# Side-chain changes in a minibinder against a Fis family regulator

The target was a Fis family transcriptional regulator from Caballeronia humi.

Target sequence: MKKVSHPLKVGMRGTAVVRLHDALQLCLDLGILLAESPRDRAQFALALAHDRARALYGDATATLVNRFQGEHRLLTNGEVDAAVADALNELMRGWDSVTLH

Starting binder sequence: MREKIYAYYRSLSPEDREVAKEKAEELIRMFEKDGDEENAEKARNILRFLELADEEDREGARETLEKIDEEFIRGYFSALLAAIQ

Structure prediction before any mutation:
């Protein structure tokens, strides 16, 4: 998976945002984001697909970043800074080395 | 790979196939609310694919899926997988 860049926030569009969407979707697929609620993971996966089709950092994207920040004890503001990007990129790097399809 | 999606969908339980149609309908409504006709039409074609696959119209389902870019298809089915877990 391609690396997540920073900074990113609500209203931004483009390829960098789509990379973030793919990283967040991986976290949902693995159950490591919103782990306590399969229902919420399903709802946000659809909302994330909606944002992704538009390449948009929308409200669903911001909510998922906020939840990721809270779960990782980062500054909780719904925006991707270096700490969020680094954490996501570490997770993706570990996943890429496990040859899954 | 588009050709494997038909077989995958047919392997789902009837309940999960209904979930797939519900999620496609939801996605259509989201894009319609946005006024995003391009993506709304892609989502409508997803729903048409699911309906044709339910009718075992393999060729119709294949032709419908070819109208949609692979990135959109991947996004939809990723969301479906999250919903049926």
């Amino acid at each position: 998976m391609k690396k997540v860049s920073h900074p990113l926030k609500v209203g931004m569009r483009g390829t960098a945002v789509v990379r973030l969407h793919d990283a967040l979707q991986l976290c949902l697929d693995l159950g490591i984001l919103l782990a306590e609620s399969p229902r919420d993971r399903a709802q946000f996966a659809l909302a994330l697909a909606h944002d992704r089709a538009r390449a948009l950092y929308g409200d669903a994207t911001a909510t998922l970043v906020n939840r990721f920040q809270g779960e990782h004890r980062l500054l909780t503001n719904g925006e991707v800074d270096a700490a969020v990007a680094d954490a996501l990129n570490e997770l993706m790097r570990g996943w890429d080395s496990v040859t899954l399809h | 790979m588009r050709e494997k999606i038909y077989a995958y969908y047919r392997s789902l339980s009837p309940e999960d196939r209904e979930v797939a149609k519900e999620k496609a309908e939801e996605l259509i409504r989201m894009f319609e609310k946005d006024g995003d006709e391009e993506n709304a039409e892609k989502a409508r074609n997803i729903l048409r694919f699911l309906e044709l696959a339910d009718e075992e119209d393999r060729e119709g389902a294949r032709e419908t899926l070819e109208k949609i870019d692979e990135e959109f298809i991947r996004g939809y089915f990723s969301a479906l997988l999250a919903a049926i877990q």

All structures and outcomes described here were predicted, and none was measured.

## F to Y at position 31

The first design changed F to Y at position 31, in binder helix 2, where the ring had rested against target H50, A53 and R54. Predicted affinity worsened sharply. No reliable pose emerged, and the starting binder remained the current lead. The added hydroxyl may have been hard to accommodate in this patch.

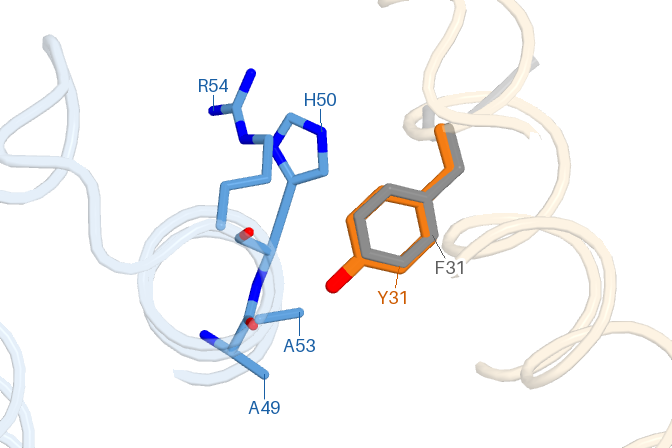
F (gray) to Y (orange) at position 31, overlaid on the earlier pose, with target A49, H50, A53 and R54 (blue). These views use one predicted model apiece and draw its polar contacts as dashes; the text goes by what most predictions agree on, which may be fewer bonds.

## M to L at position 30 and E to Q at 71

Binder M30 had touched target L46 and H50, while E71, in helix 5, had formed a salt bridge with target R52. The effect of both changes on predicted binding was strongly negative. The complex was uncertain, but either leucine's branched shape or the lost charge could have been responsible.

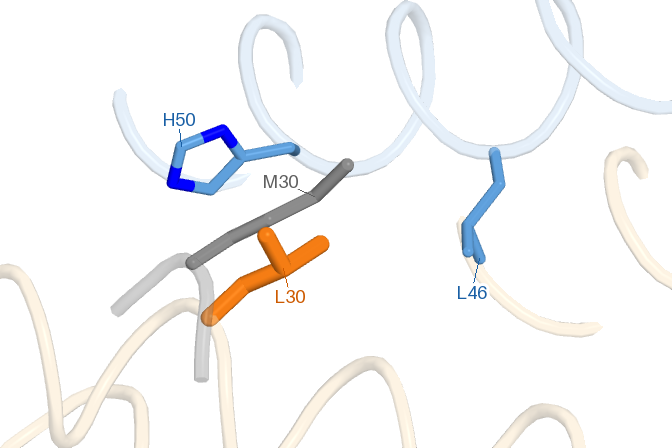
M to L at position 30, with target L46 and H50.

## A to S at position 82

Binder A82, in helix 5, had only grazed target Q25, R41, A42 and A45. With serine in its place, predicted binding went up greatly, and this design became the current lead. S82 hydrogen-bonded to target Q25 and D29 and made a backbone hydrogen bond with target R41, while binder S78 lost contact with target Q25. A small hydroxyl apparently suited this polar site, reaching partners that a methyl group could not use.

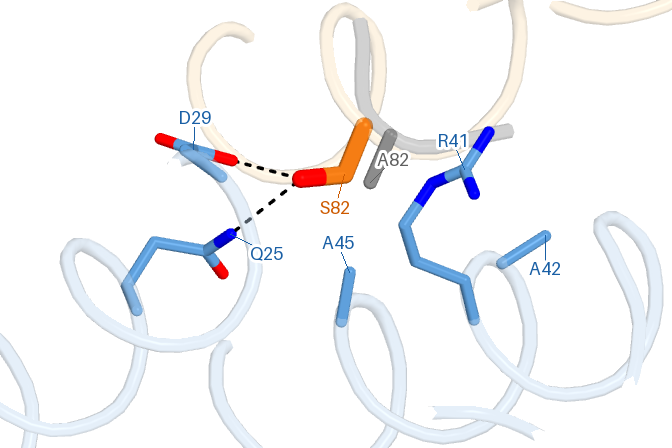
A to S at position 82, with target Q25, D29, R41, A42 and A45.

## E to D at position 26, N to T at 39 and A to V at 83

Binder E26 had hydrogen-bonded to target Q43 and lain against L46. Binder N39, in helix 3, had brushed target A53 and R54, and binder A83 had touched target A42. When the three changes entered the current lead, predicted binding declined steeply, leaving no dependable pose. Aspartate's shorter reach or the two β-branched residues, which suit helices poorly, may have contributed.

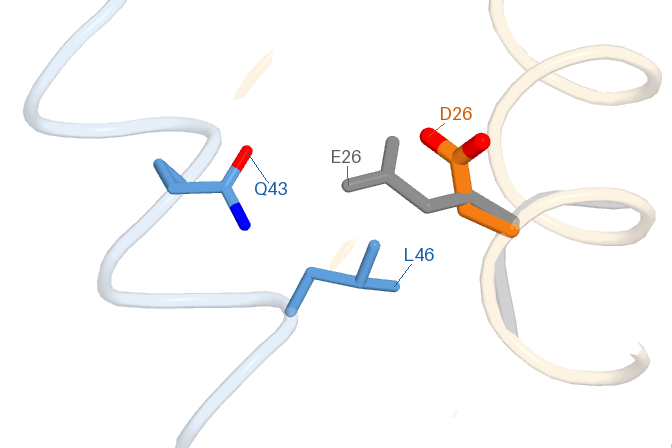
E to D at position 26, overlaid on the earlier pose, with target Q43 and L46.

## N to V at position 39 and R to Y at 74

Binder N39 had skimmed target A53 and R54, and binder R74 had sat near the like charge of target R52. These changes yielded a much looser predicted binder, with no trustworthy placement. Any relief of charge repulsion was apparently outweighed by the cost of one or both new side chains.

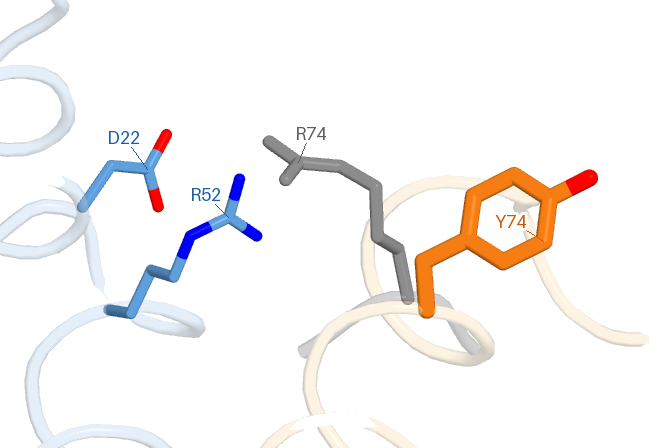
R to Y at position 74, overlaid on the earlier pose, with target D22 and R52.

## F to L at position 31 and S to T at 82

Binder F31 had covered target H50, A53 and R54, and binder S82 had hydrogen-bonded to target Q25, D29 and R41. For this variant, predicted affinity fell far below that of the current lead. The pose was unresolved. Leucine may have covered less surface, or threonine's extra methyl may have crowded its site.

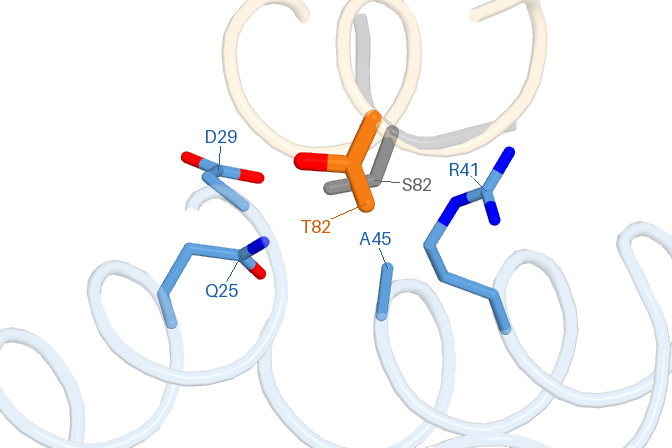
S to T at position 82, overlaid on the earlier pose, with target Q25, D29, R41 and A45.

## E to L at position 26 and F to L at 31

Leucine replaced both binder E26, which had contacted target Q43 and L46, and binder F31, which had contacted target H50, A53 and R54. Computed affinity worsened greatly, and no credible complex formed. The design gave up a hydrogen-bonding group and an aromatic ring together, so their costs could not be separated.

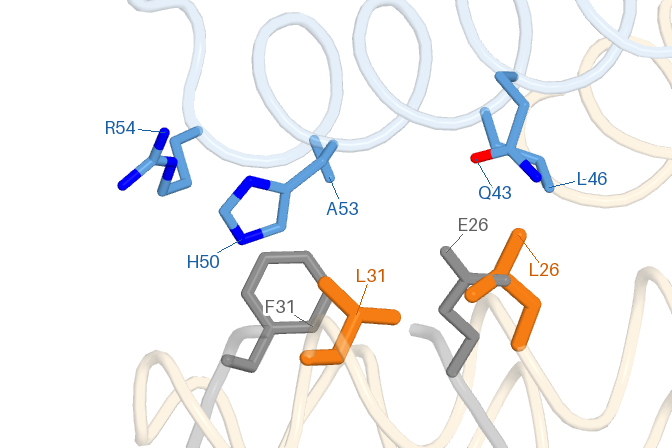
F to L at position 31 and E to L at 26, with target Q43, L46, H50, A53 and R54.

## F to Y at position 31, R to E at 74 and S to D at 82

Binder F31 had lain on the patch around target H50, binder R74 had neighbored target R52, and binder S82 had bonded to target Q25, D29 and R41. The combined effect on modelled binding was strongly negative, with the pose in doubt. The tyrosine had already been costly alone, and the new aspartate may also have repelled target D29.

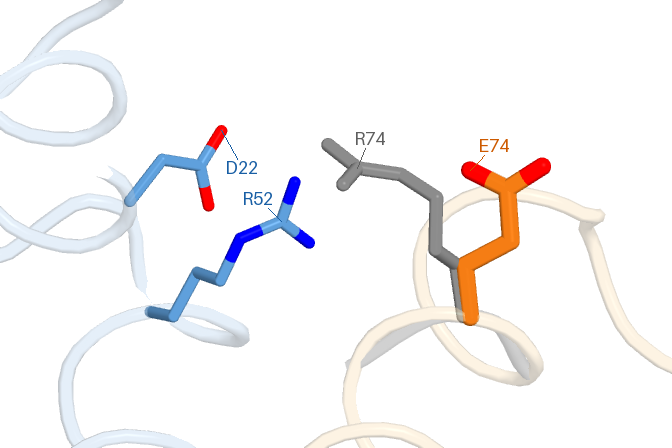
R to E at position 74, overlaid on the earlier pose, with target D22 and R52.

## N to E at position 39 and E to P at 71

Binder N39 had lightly touched target A53 and R54, while binder E71 had held target R52 through a salt bridge and a backbone hydrogen bond. With both changes made, predicted binding went down steeply. No reliable contacts could be assigned, but proline removed the charge and may have distorted helix 5.

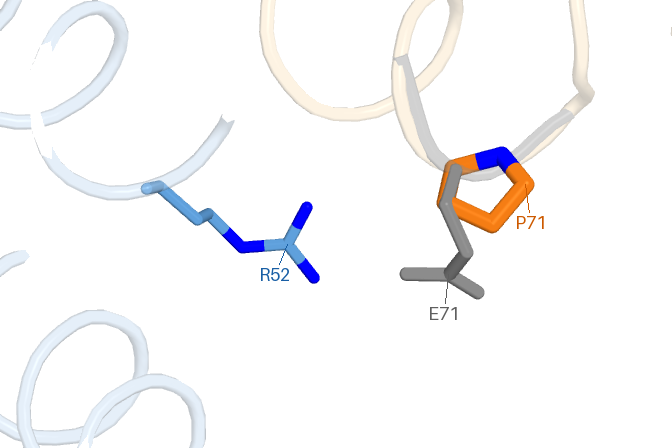
E to P at position 71, overlaid on the earlier pose, with target R52.

## E to Q at position 26

Binder E26, in helix 2, had hydrogen-bonded to target Q43 and leaned on L46. When glutamine alone was introduced into the current lead, predicted binding declined sharply and the pose became uncertain. The contacts did not explain this, since glutamine has similar reach and can also form hydrogen bonds.

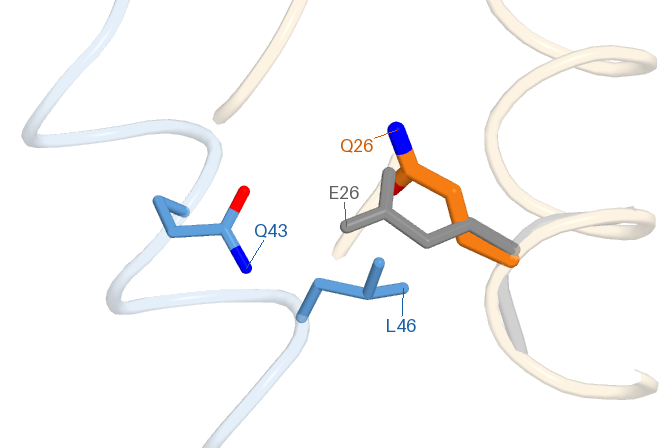
E to Q at position 26, overlaid on the earlier pose, with target Q43 and L46.

## E to A at position 26, F to K at 31 and A to E at 79

Binder E26 had met target Q43 and L46, binder F31 had covered target H50, A53 and R54, and binder A79 had faced target A45. The changes yielded a far looser modelled binder without a convincing pose. Lysine near target R54 and glutamate in a small nonpolar contact were both plausible liabilities.

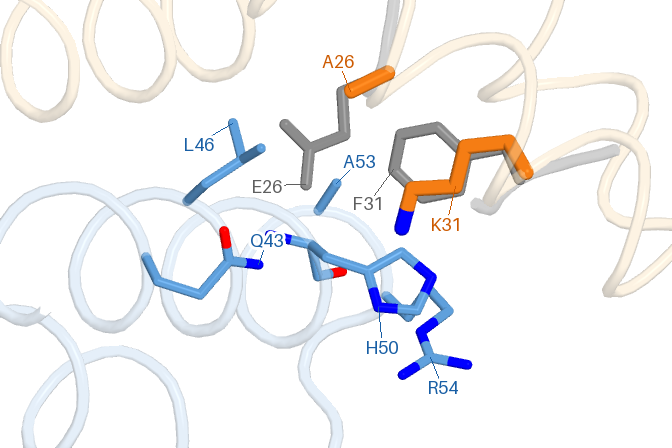
F to K at position 31 and E to A at 26, overlaid on the earlier pose, with target Q43, L46, H50, A53 and R54.

## N to S at position 39 and A to G at 79

Binder N39 had grazed target A53 and R54, and binder A79 had rested on target A45. For this variant, predicted affinity fell steeply, and the placement was unreliable. Glycine may have cost both a packing methyl and some helix stability.

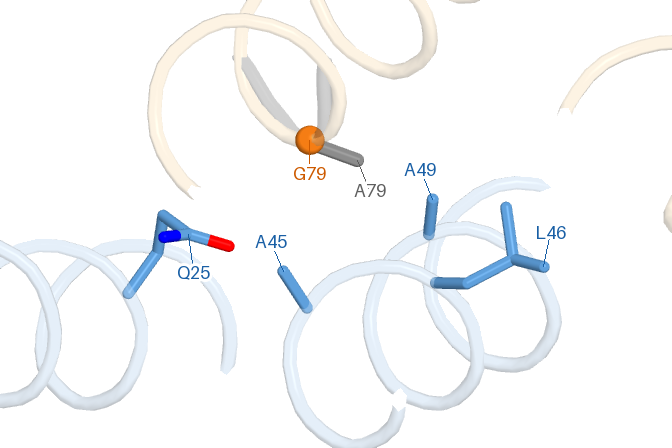
A to G at position 79, overlaid on the earlier pose, with target Q25, A45, L46 and A49.

## D to Q at position 36 and S to N at 82

Binder D36, in a loop, had just reached target R54, and binder S82 had bonded to target Q25, D29 and R41. Predicted affinity worsened greatly, with no dependable complex. Asparagine, although polar, may have been too large for the serine's site.

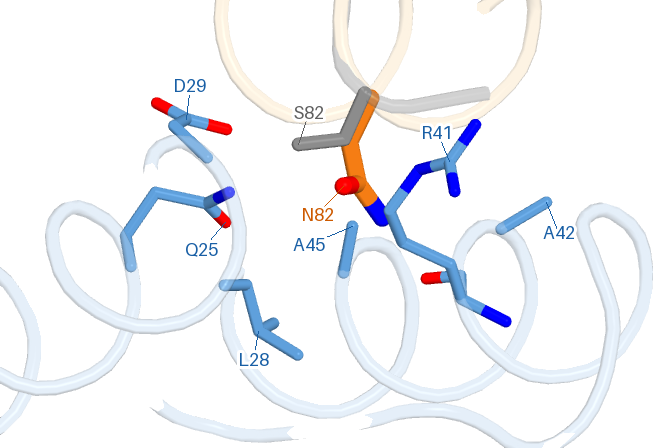
S to N at position 82, overlaid on the earlier pose, with target residues including Q25, D29 and R41.

## K to L at position 23, E to Q at 26 and I to V at 84

Binder K23 and E26 had both touched target L46, with E26 also bonding to target Q43. Binder I84 had made no steady contact. The effect on predicted binding was positive, and this design, which retained S82, became the current lead.

Q26 kept both of the glutamate's contacts, L23 only brushed target Q43 and L46, and V84 still lacked a steady partner. Binder A79 gained packing against target L46, as did binder S82 against target R41 and A42. Binder L27 lost contact with target H50, binder M30 lost target L46, and binder E71 lost its backbone bond with target R52. Because Q26 alone had been harmful, its effect apparently depended on one or both accompanying changes.

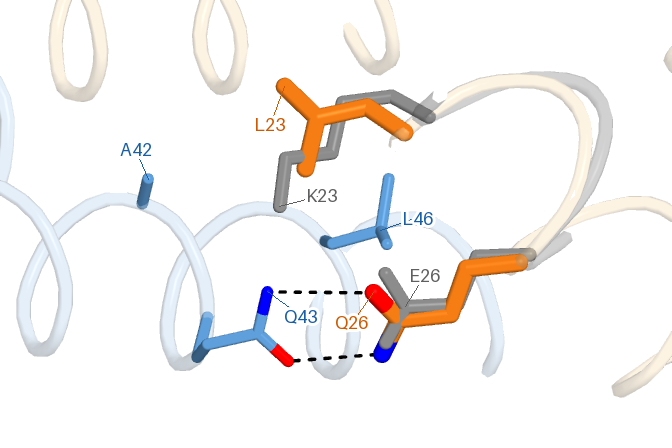
E to Q at position 26 and K to L at 23, with target A42, Q43 and L46.

## Q to V at position 26 and N to H at 39

Binder Q26 had contacted target Q43 and L46, and binder N39 had by now formed a hydrogen bond to the backbone of target A53. With these changes, predicted binding went down. H39 kept the backbone bond and pressed against target A53 and R54, whereas V26 retained only target L46. The pose shifted, restoring contacts at binder L23, L27 and E71 but removing S82's packing against target R41 and A42. That loss and the missing bond to target Q43 may have outweighed the gains.

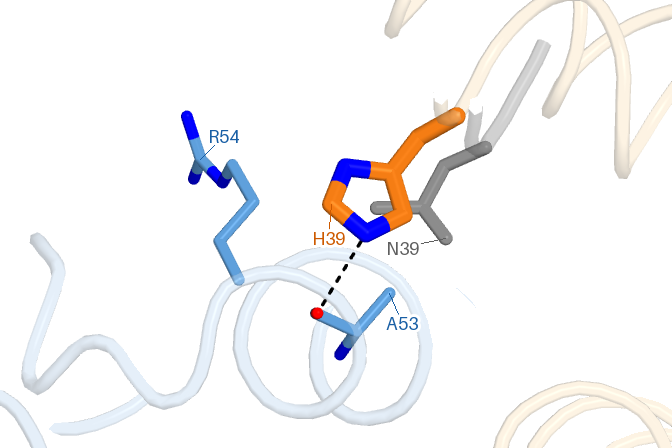
N to H at position 39, with target A53 and R54.

## D to E at position 34 and D to H at 36

Binder D34 had hydrogen-bonded to target H50 and formed a salt bridge with target R54, which binder D36 had only skimmed. When both changes entered the current lead, predicted binding declined sharply, leaving no reliable pose. The longer glutamate may have misplaced its carboxylate, or the loss of an acid near target R54 may have mattered.

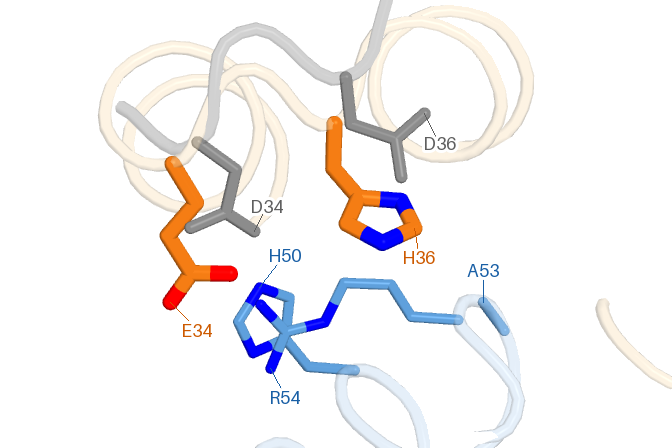
D to E at position 34 and D to H at 36, overlaid on the earlier pose, with target H50, A53 and R54.

## Y to F at position 76 and L to V at 80

Neither Y76 nor L80, both in binder helix 5, had touched the target consistently. The changes yielded a tighter predicted binder, which became the current lead. F76 settled against target L46, while V80 made no steady contact. Binder L27 regained target H50, and binder S78 hydrogen-bonded to target D29. Removing the hydroxyl plausibly let the ring approach the nonpolar leucine, although neither change was tested alone.

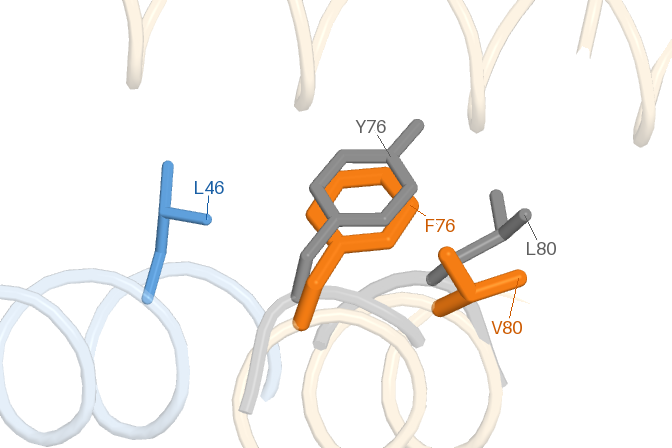
Y to F at position 76 and L to V at 80, with target L46.

## The final design and what the predictions favored

The best design carried K to L at position 23, E to Q at 26, Y to F at 76, L to V at 80, A to S at 82 and I to V at 84. It was predicted to bind far better than the starting binder, with a confidently modelled interface.

Final sequence: MREKIYAYYRSLSPEDREVAKELAEQLIRMFEKDGDEENAEKARNILRFLELADEEDREGARETLEKIDEEFIRGFFSAVLSAVQ

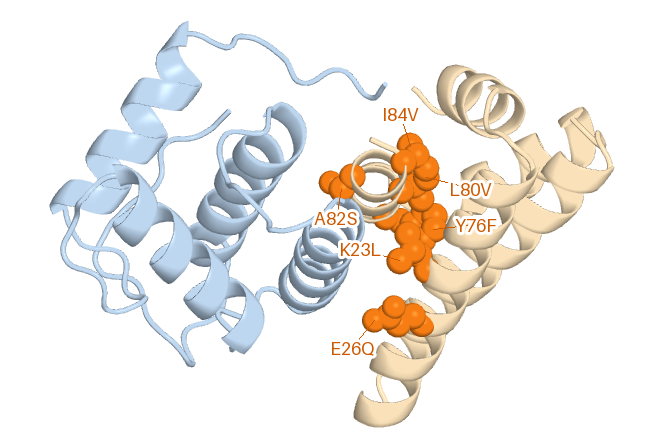
The final complex, with the target pale blue, the binder pale orange and side chains that differ from the start as orange spheres.

The predictions favored a nonpolar center, with binder L27, M30, F31, F72, F76 and A79 covering target A45, L46, H50 and A53. Polar contacts completed the interface: binder Q26 with target Q43, binder D34 with target H50 and R54, binder N39 with the backbone of target A53, and binder S78 with target D29. Binder E71 lay against target R52. A small serine at position 82 gave the only gain traced to a single change, although in the final model it packed against target R41 and A42 rather than making its earlier hydrogen bonds.

The predictions also favored keeping phenylalanine at binder position 31, a long polar side chain at 26, aspartate at 34, glutamate at 71 and alanine at 79. They disfavored tyrosine at 31, and glutamine at 26 without its accompanying changes. Leucine or lysine at 31, proline at 71, glycine or glutamate at 79, and threonine, aspartate or asparagine at 82 also appeared worth avoiding, though each was seen only alongside other changes.